# Nanobody variants against a GIY-YIG domain-containing protein

The surface covered by this nanobody ran along a strand of its target, a GIY-YIG domain-containing protein, and onto the loops and short helices near the target's C terminus. The strand offered a hydrophobic stretch followed by charged side chains, while the C-terminal region mixed small, nonpolar and polar residues. All structures and binding outcomes described here were predicted by computer, and none was measured in a laboratory.

Target sequence: MPSKVALIWSVYILRCADGTLYTGIAKDVDGRLASHNDGAGAKYTRSRLPVRLVFREEVGDHGAALRREIKIKAMAAGEKRELIATAGMPSNRADIKNLSQ

Starting nanobody: EVQLLESGGGLVQPGGSLRLSCAASGFPFSNYNMSWVRQAPGKGPEWVSGIDFYRGRTYYADSVKGRFTISRDNSKNTLYLQMNSLRAEDTAVYYCARTRWFAGRWVVDYRGQGTLVTVSS

Here is the predicted structure of the unmutated complex.
Amino acid sequence: MPSKVALIWSVYILRCADGTLYTGIAKDVDGRLASHNDGAGAKYTRSRLPVRLVFREEVGDHGAALRREIKIKAMAAGEKRELIATAGMPSNRADIKNLSQ
Amino acid sequence: EVQLLESGGGLVQPGGSLRLSCAASGFPFSNYNMSWVRQAPGKGPEWVSGIDFYRGRTYYADSVKGRFTISRDNSKNTLYLQMNSLRAEDTAVYYCARTRWFAGRWVVDYRGQGTLVTVSS
């Protein structure tokens, strides 16, 4: 079945209730977000609930995700906001790989 | 299981309007970017419009700008496409698509069965 879905890691960014941003990685961003909001996430987010997903990006293997996470965490707040603001912008040419299935 | 069910297609005269709907289930709809993709007979798929999950910002292919409007209602898990000033070249099967952000572009990971729009006099 869909083993490739289980192998793909994502980087995500949450906006916390105090307006600050939290960066993490997960194979299941939806499940991880639920864990954060249930108070079972990171110490940082537990004191700043609720959290809202503001960015998600598929990266690949765990190492690639860790490297991407490090780069994002090193960004200044303005750079991070720009990443969030522009990362969802599609090109005029749609990527339709899954339509061929 | 992710399900996307399109509706609202049909036969319409040039200059007419249609509103497509897409009922989504099986995933947290409000946390995903969504798109409309169309495929005209004998042609490859064409991305039409997208809406991001974070701010609901909307994006359009040049061929439909000013005529089509994408929207979403997160409380109803529904994606919409309002199509105005329809032309013969808009004839296609329209698909609701869930998208992911990868390598600087939106990549479709699930689509529905589609709804046929025919623009003919």
């Amino acid at each position: 079945m869909p083993s490739k879905v289980a192998l793909i890691w994502s980087v995500y960014i949450l906006r916390c209730a105090d307006g600050t941003l939290y960066t993490g990685i997960a194979k299941d961003v939806d499940g991880r977000l639920a864990s954060h909001n249930d108070g079972a996430g990171a110490k940082y987010t537990r004191s700043r609930l609720p959290v809202r997903l503001v960015f998600r990006e598929e990266v690949g293997d765990h190492g690639a995700a860790l490297r991407r996470e490090i780069k994002i965490k090193a960004m200044a707040a303005g750079e991070k906001r720009e990443l969030i603001a522009t990362a969802g912008m599609p090109s005029n040419r749609a990527d339709i790989k899954n339509l061929s299935q | 299981e992710v399900q996307l069910l399109e509706s609202g297609g049909g036969l319409v005269q040039p200059g007419g309007s249609l509103r497509l709907s897409c009922a989504a289930s099986g995933f947290p709809f409000s946390n995903y970017n969504m798109s409309w993709v169309r495929q005209a007979p004998g042609k490859g798929p064409e991305w039409v419009s997208g809406i991001d999950f974070y701010r609901g910002r909307t994006y359009y292919a040049d061929s439909v700008k000013g005529r089509f409007t994408i929207s979403r209602d997160n409380s109803k898990n529904t994606l919409y496409l309002q199509m105005n000033s329809l032309r013969a070249e808009d004839t296609a099967v329209y698909y609701c698509a869930r998208t992911r952000w990868f390598a600087g572009r939106w990549v479709v990971d699930y689509r529905g069965q589609g709804t046929l729009v025919t623009v003919s006099s």

Numbering is sequential along each chain and follows no antibody scheme. At the start, the binder's first loop, CDR1, lay against target D30, L53 and R56. CDR2 covered the strand from target R52 to R56, and CDR3 reached target E57 and E58 as well as the loop around G88. Each variant was made from the working design, meaning the best design so far, and compared with it.

## The strand and its neighboring loop

The first variant swapped W to L at position 101 in CDR3, and it came out ahead in the prediction. Tryptophan had rested against target E57, A87, G88 and M89. Leucine kept E57, G88 and a backbone hydrogen bond with target E58, and it reached target F55, while binder W106 gained contact with target M89. A smaller nonpolar side chain probably fitted better between strand and loop. L101 was carried forward.

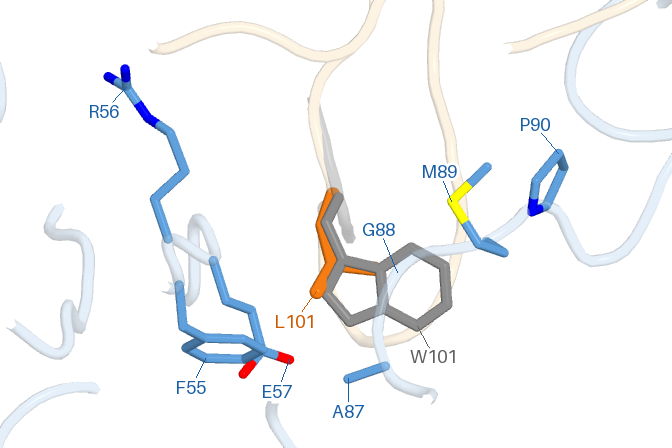
W to L at position 101, with the old side chain in gray, the new one in orange and target residues, including F55, E57 and G88, in blue. These views use one predicted model apiece and draw its polar contacts as dashes; the description keeps to bonds found in a majority of the models.

With F to W at position 53 in CDR2, predicted binding was far weaker. Phenylalanine had lain along target L53, V54, F55 and R56, whereas the tryptophan variant could not be placed reliably on the target. The larger ring may have been too bulky for this site.

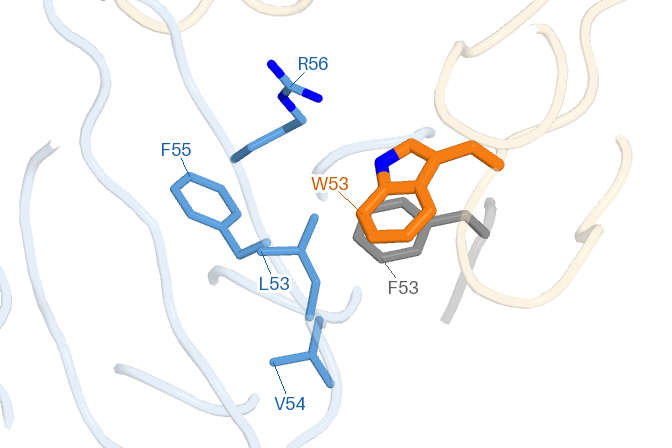
F to W at position 53, beside target L53, V54, F55 and R56.

Swapping F to D at position 53 was predicted to destabilize the complex greatly. Again, no dependable binding arrangement emerged. Aspartate is short and charged, so it probably could not replace the ring's broad nonpolar contact with the strand. The binder kept F53.

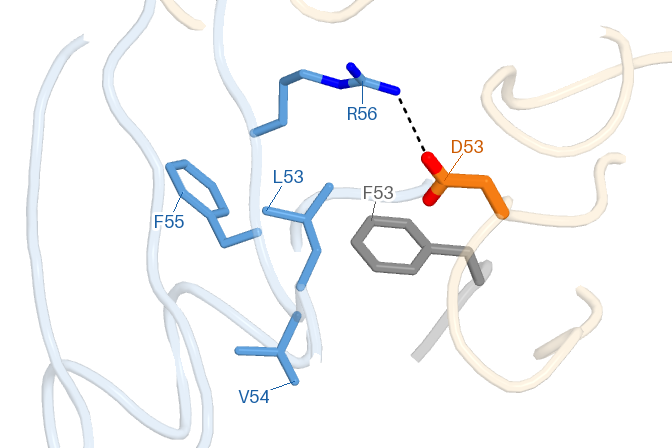
F to D at position 53, with the target strand from L53 to R56.

A swap of W to M at position 106 in CDR3 left predicted binding about the same. Tryptophan had covered target G88, M89 and P90 and hydrogen-bonded to the G88 backbone. Methionine touched target P90 and D95, and binder Y59 gained a hydrogen bond to the backbone of target A85. Gains and losses may have balanced, and W106 stayed.

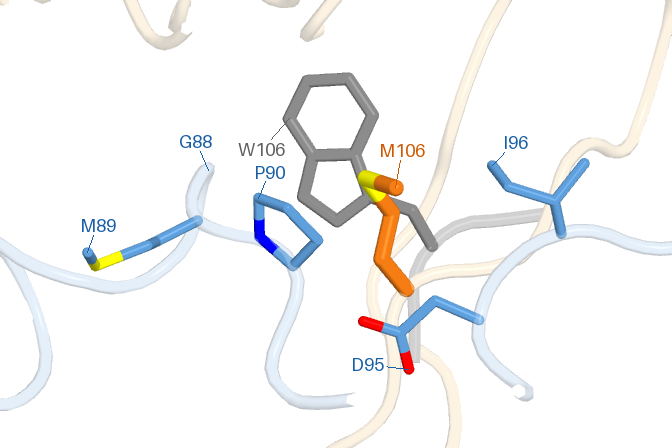
W to M at position 106, near target G88, M89, P90 and D95.

The next variant combined D to L at position 52 with F to Y at position 53, and it came out behind in the prediction. Binder D52 had lacked a steady partner, while leucine met target A87. Tyrosine hydrogen-bonded to the backbone of target L53 and F55 but no longer packed against F55 or R56, and binder N31 and Y54 lost backbone hydrogen bonds to the strand. The new polar bonds apparently did not repay those losses, though neither swap was tested alone.

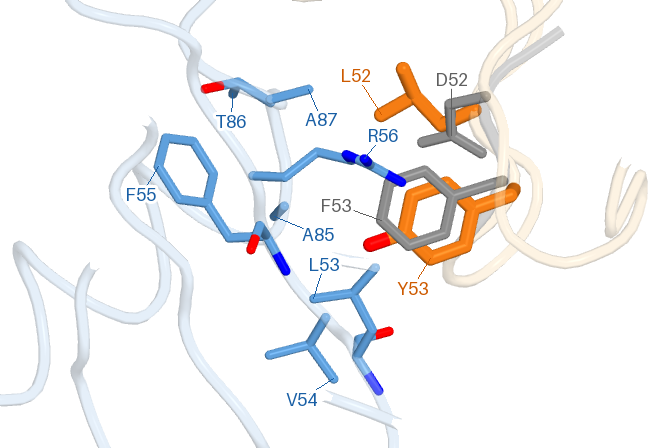
D to L at position 52 and F to Y at position 53, with target L53 to R56 and A85 to A87.

## Around target D30, R56, E57 and E58

Predicted binding was weaker with P to V at position 28 together with F to Y at position 102. In CDR1, proline had leaned on target D30, and valine found no lasting contact. In CDR3, either ring touched target E58. This pointed toward position 28, although the pair could not establish the cause.

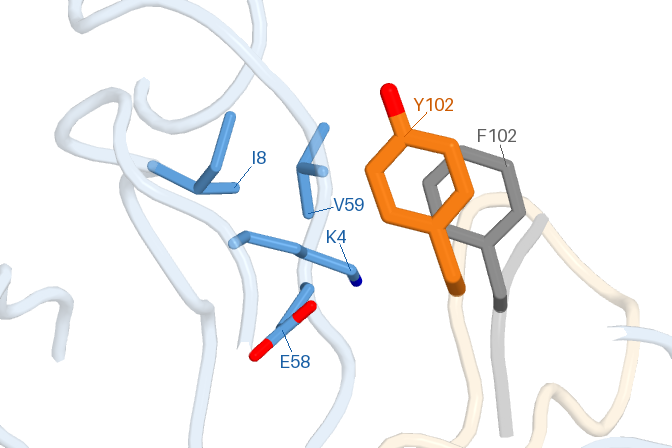
F to Y at position 102, near target E58 and V59.

Changing L to R at position 101 was predicted to destabilize the complex. Arginine kept leucine's contacts with target F55 and E57 and its backbone bond with E58, and it added a salt bridge to E57. However, it also came close to the positive charge of target R68, and binder Y54 lost its backbone bond to target R52. Repulsion and the cost of taking a charge out of water may have outweighed the bridge.

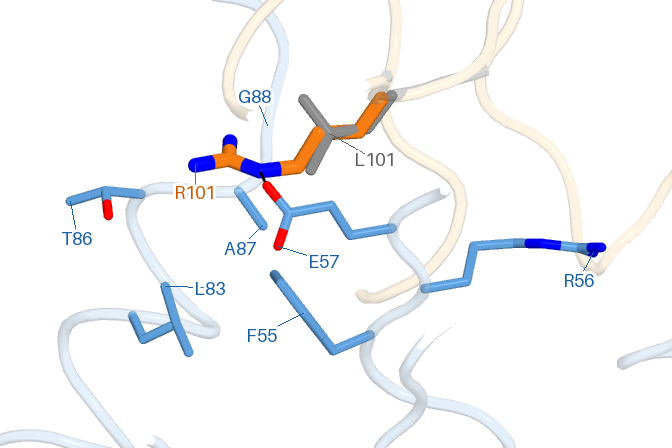
L to R at position 101, among target F55, E57 and A87.

A variant carrying Y to E at position 32 and R to K at position 100 fell far behind in the prediction. Binder Y32 had packed against and hydrogen-bonded to target D30 and R56, and binder R100 had formed a salt bridge with target E58. The variant gave no trustworthy structure of the complex. Glutamate might have repelled target D30, and lysine might have lacked arginine's reach, but their effects could not be separated.

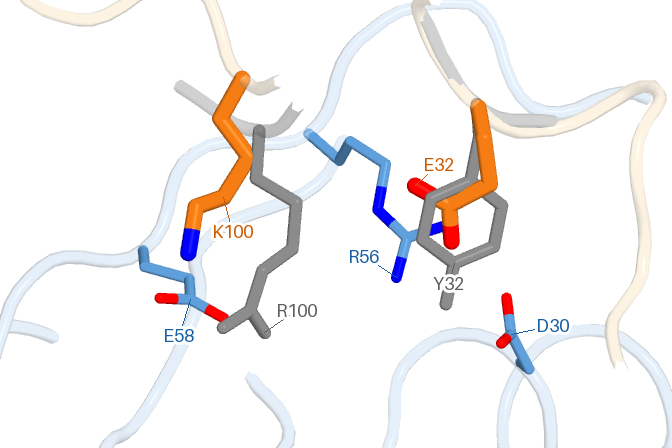
Y to E at position 32 and R to K at position 100, laid onto the working design's pose beside target D30, R56 and E58.

On its own, R to Y at position 100 made predicted binding far weaker. The binder's placement became uncertain, so no new contacts could be read. Neutral tyrosine cannot form arginine's salt bridge with target E58, which suggested that this charge pair helped to anchor CDR3.

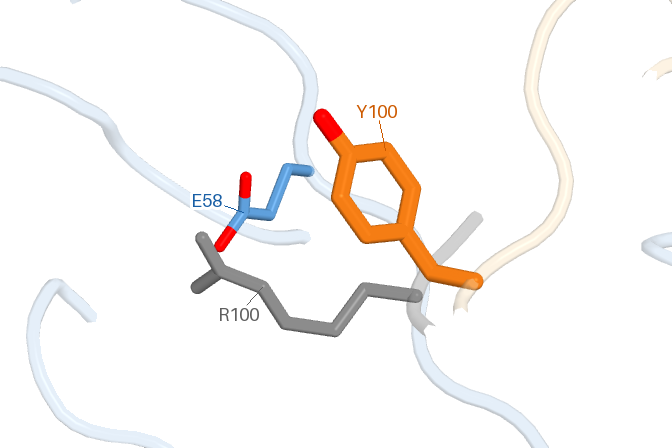
R to Y at position 100, overlaid on the working design's pose next to target E58.

The prediction was essentially unmoved by A to R at position 103 in CDR3. Arginine retained alanine's backbone bond with target E58 and added packing and a hydrogen bond at target V59. Elsewhere, binder R57 lost its bond to target A85, and binder V108 lost touch with target I96, perhaps cancelling the gain. A103 was retained.

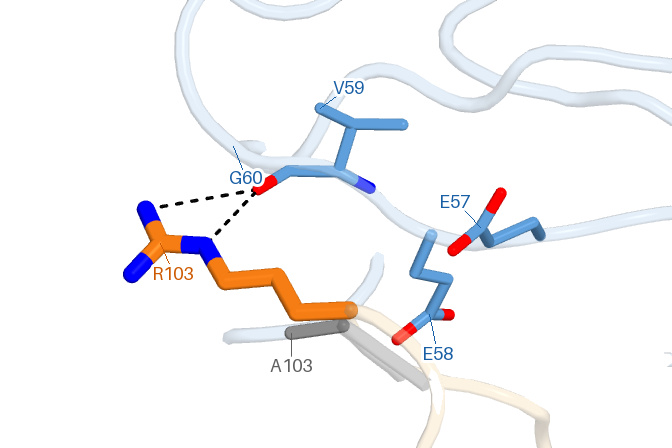
A to R at position 103, along target E57, E58, V59 and G60.

Pairing Y to R at position 32 with R to Q at position 57 weakened predicted binding. The new arginine lost tyrosine's hydrogen bonds to target D30 and R56 and set a positive charge beside R56. In CDR2, glutamine only grazed target A85, whose backbone had accepted a hydrogen bond from the old arginine. Either change could have contributed.

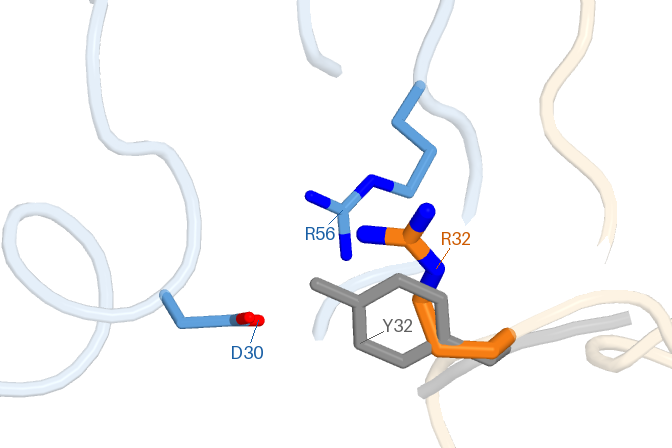
Y to R at position 32, with target D30 and R56.

Together, R to M at position 100 and L to Q at position 101 were predicted to destabilize the complex severely. No reliable fit to the target was found. Methionine removed the charge that had paired with target E58, and glutamine put a polar group where leucine had met target F55. Both were plausible costs, and the working design still held L101 as its only swap.

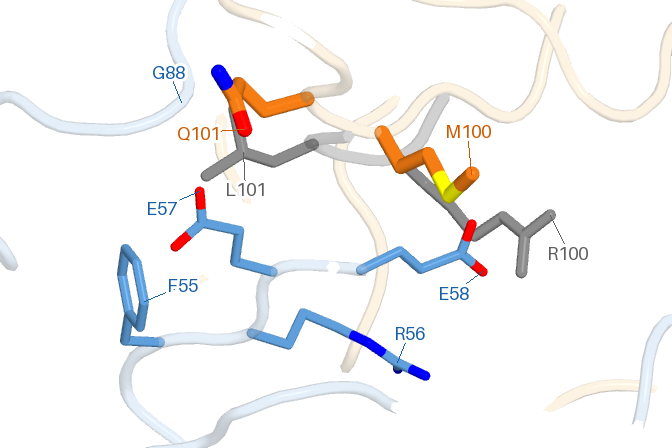
R to M at position 100 and L to Q at position 101, laid onto the working design's pose near target F55, E57 and E58.

The variant with P to N at position 28 came out behind in the prediction. Like valine before it, asparagine did not hold proline's contact with target D30, and binder Y32 also stopped packing there. Proline's rigid ring may have kept CDR1 in a shape that suited this edge of the site.

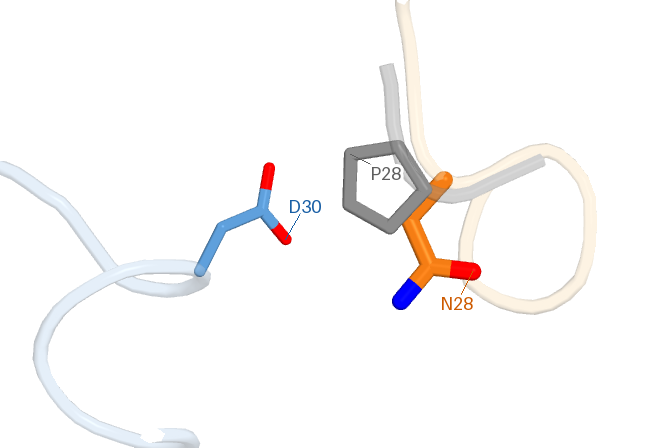
P to N at position 28, next to target D30.

## The target's C-terminal region

Predicted binding was stronger after V to N at position 107 in CDR3. Valine had packed against target L99, whereas asparagine only brushed target K97 and N98. Meanwhile, V37 in the binder's framework picked up target L99, and binder F102 reached target V59. The asparagine's own contacts did not explain the gain, which may have come from a small resettling of the interface. N107 joined the working design.

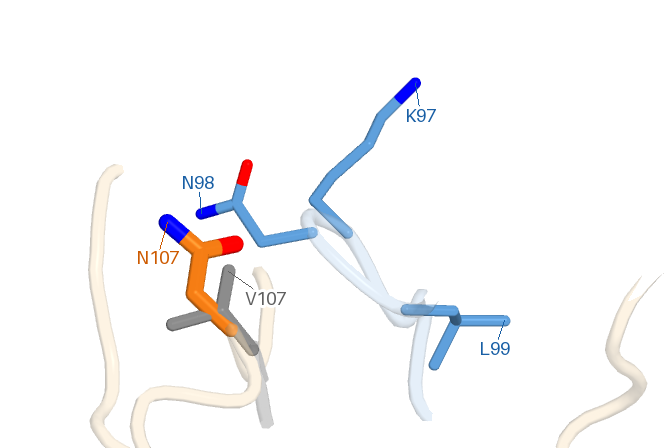
V to N at position 107, beside target K97, N98 and L99.

Combining D to Q at position 52 with L to W at position 101 put the variant behind in the prediction. Glutamine hydrogen-bonded to the backbone of target A85 and A87, which aspartate had hardly reached. Tryptophan gave up leucine's contact with target F55, and binder D109 ended up near the like charge of target E58. The result agreed with the earlier preference for leucine but left glutamine's own effect unknown.

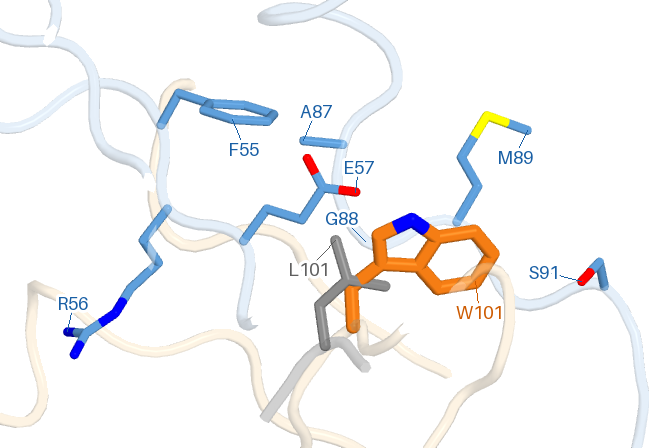
L to W at position 101, among target F55, E57, G88 and M89.

Swapping Y to W at position 59 along with D to G at position 109 was predicted to stabilize the complex. In CDR2, tryptophan extended tyrosine's contact with target M89 to G88. In CDR3, aspartate had lacked a steady partner, and glycine lightly touched target S100 and Q101. Binder A103 and G104 gained backbone hydrogen bonds to target E58 and E57, respectively. The wider ring, the removal of a negative charge or a more flexible loop could each have helped, and both swaps were carried forward.

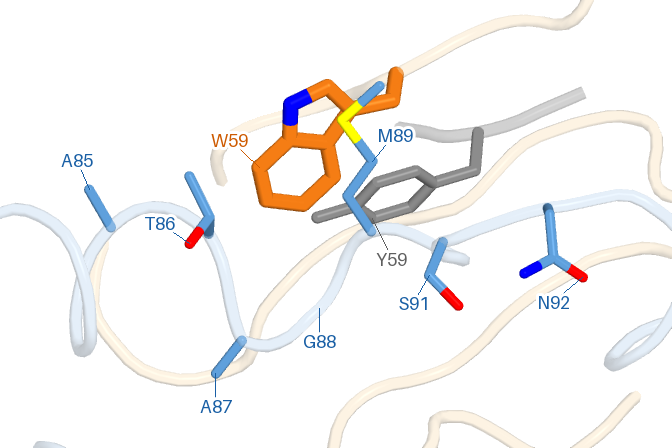
Y to W at position 59, near target A87, G88 and M89.

## The CDR1 side of the interface

With P to T at position 28, the variant came out about level in the prediction. Threonine made only faint contact with target D30, but binder N31 gained a hydrogen bond to that residue. This compensation, not seen with valine or asparagine, may explain why losing proline was tolerated here. The working design kept P28.

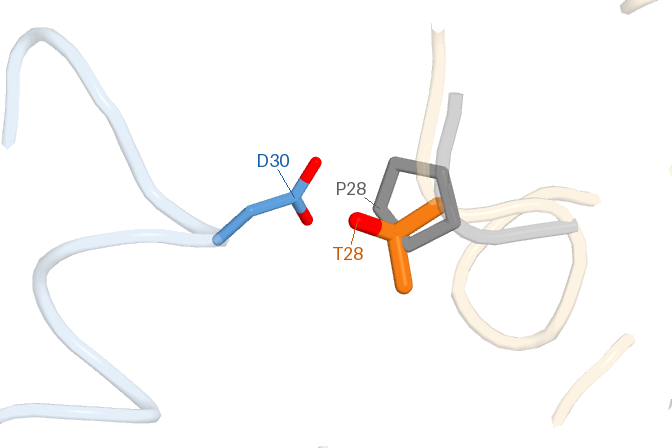
P to T at position 28, with target D30.

A swap of N to I at position 33 gave weaker predicted binding. Asparagine had sat against target G88, while isoleucine merely skimmed target A87. Binder W59 and W106 also lost their packing and hydrogen bond, respectively, at G88, although binder W47 gained contacts nearby. The branched side chain probably disturbed the fit around this target loop, and N33 stayed.

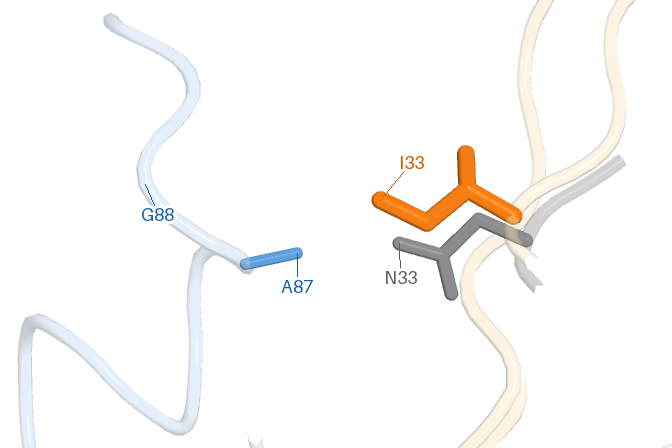
N to I at position 33, beside target A87 and G88.

## The interface as a whole

The best design overall carried Y to W at position 59, W to L at position 101, V to N at position 107 and D to G at position 109. Its predicted binding was far stronger than that of the starting nanobody, and its interface was modelled with confidence.

Final nanobody: EVQLLESGGGLVQPGGSLRLSCAASGFPFSNYNMSWVRQAPGKGPEWVSGIDFYRGRTWYADSVKGRFTISRDNSKNTLYLQMNSLRAEDTAVYYCARTRLFAGRWNVGYRGQGTLVTVSS

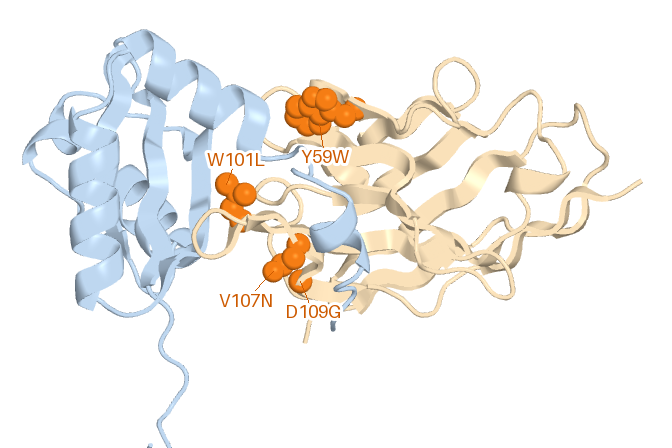
The whole final complex, with the target in pale blue, the binder in pale orange and the side chains that differ from the start as orange spheres.

Along the target strand, the predictions favored phenylalanine at binder position 53 against target L53 to R56, arginine at 100 opposite target E58, and a compact nonpolar leucine at 101 near target F55. The CDR3 backbone added hydrogen bonds to target E57 and E58. Tyrosine at binder position 32 appeared well suited to target D30 and R56, although it was replaced only in paired swaps.

Around target G88 and M89, the favored binder had N33, W59 and W106, with methionine tolerated at 106. Asparagine was preferred to valine at binder position 107, while W59 and G109 were supported only as a pair. Proline or threonine served at position 28.

The predictions argued against a bulkier or acidic residue at binder position 53, loss of arginine at 100, tryptophan or arginine at 101, and isoleucine at 33. They also suggested keeping positive charges away from target R56 and R68. An added hydrogen bond or salt bridge often brought no predicted benefit when established contacts were lost along with it.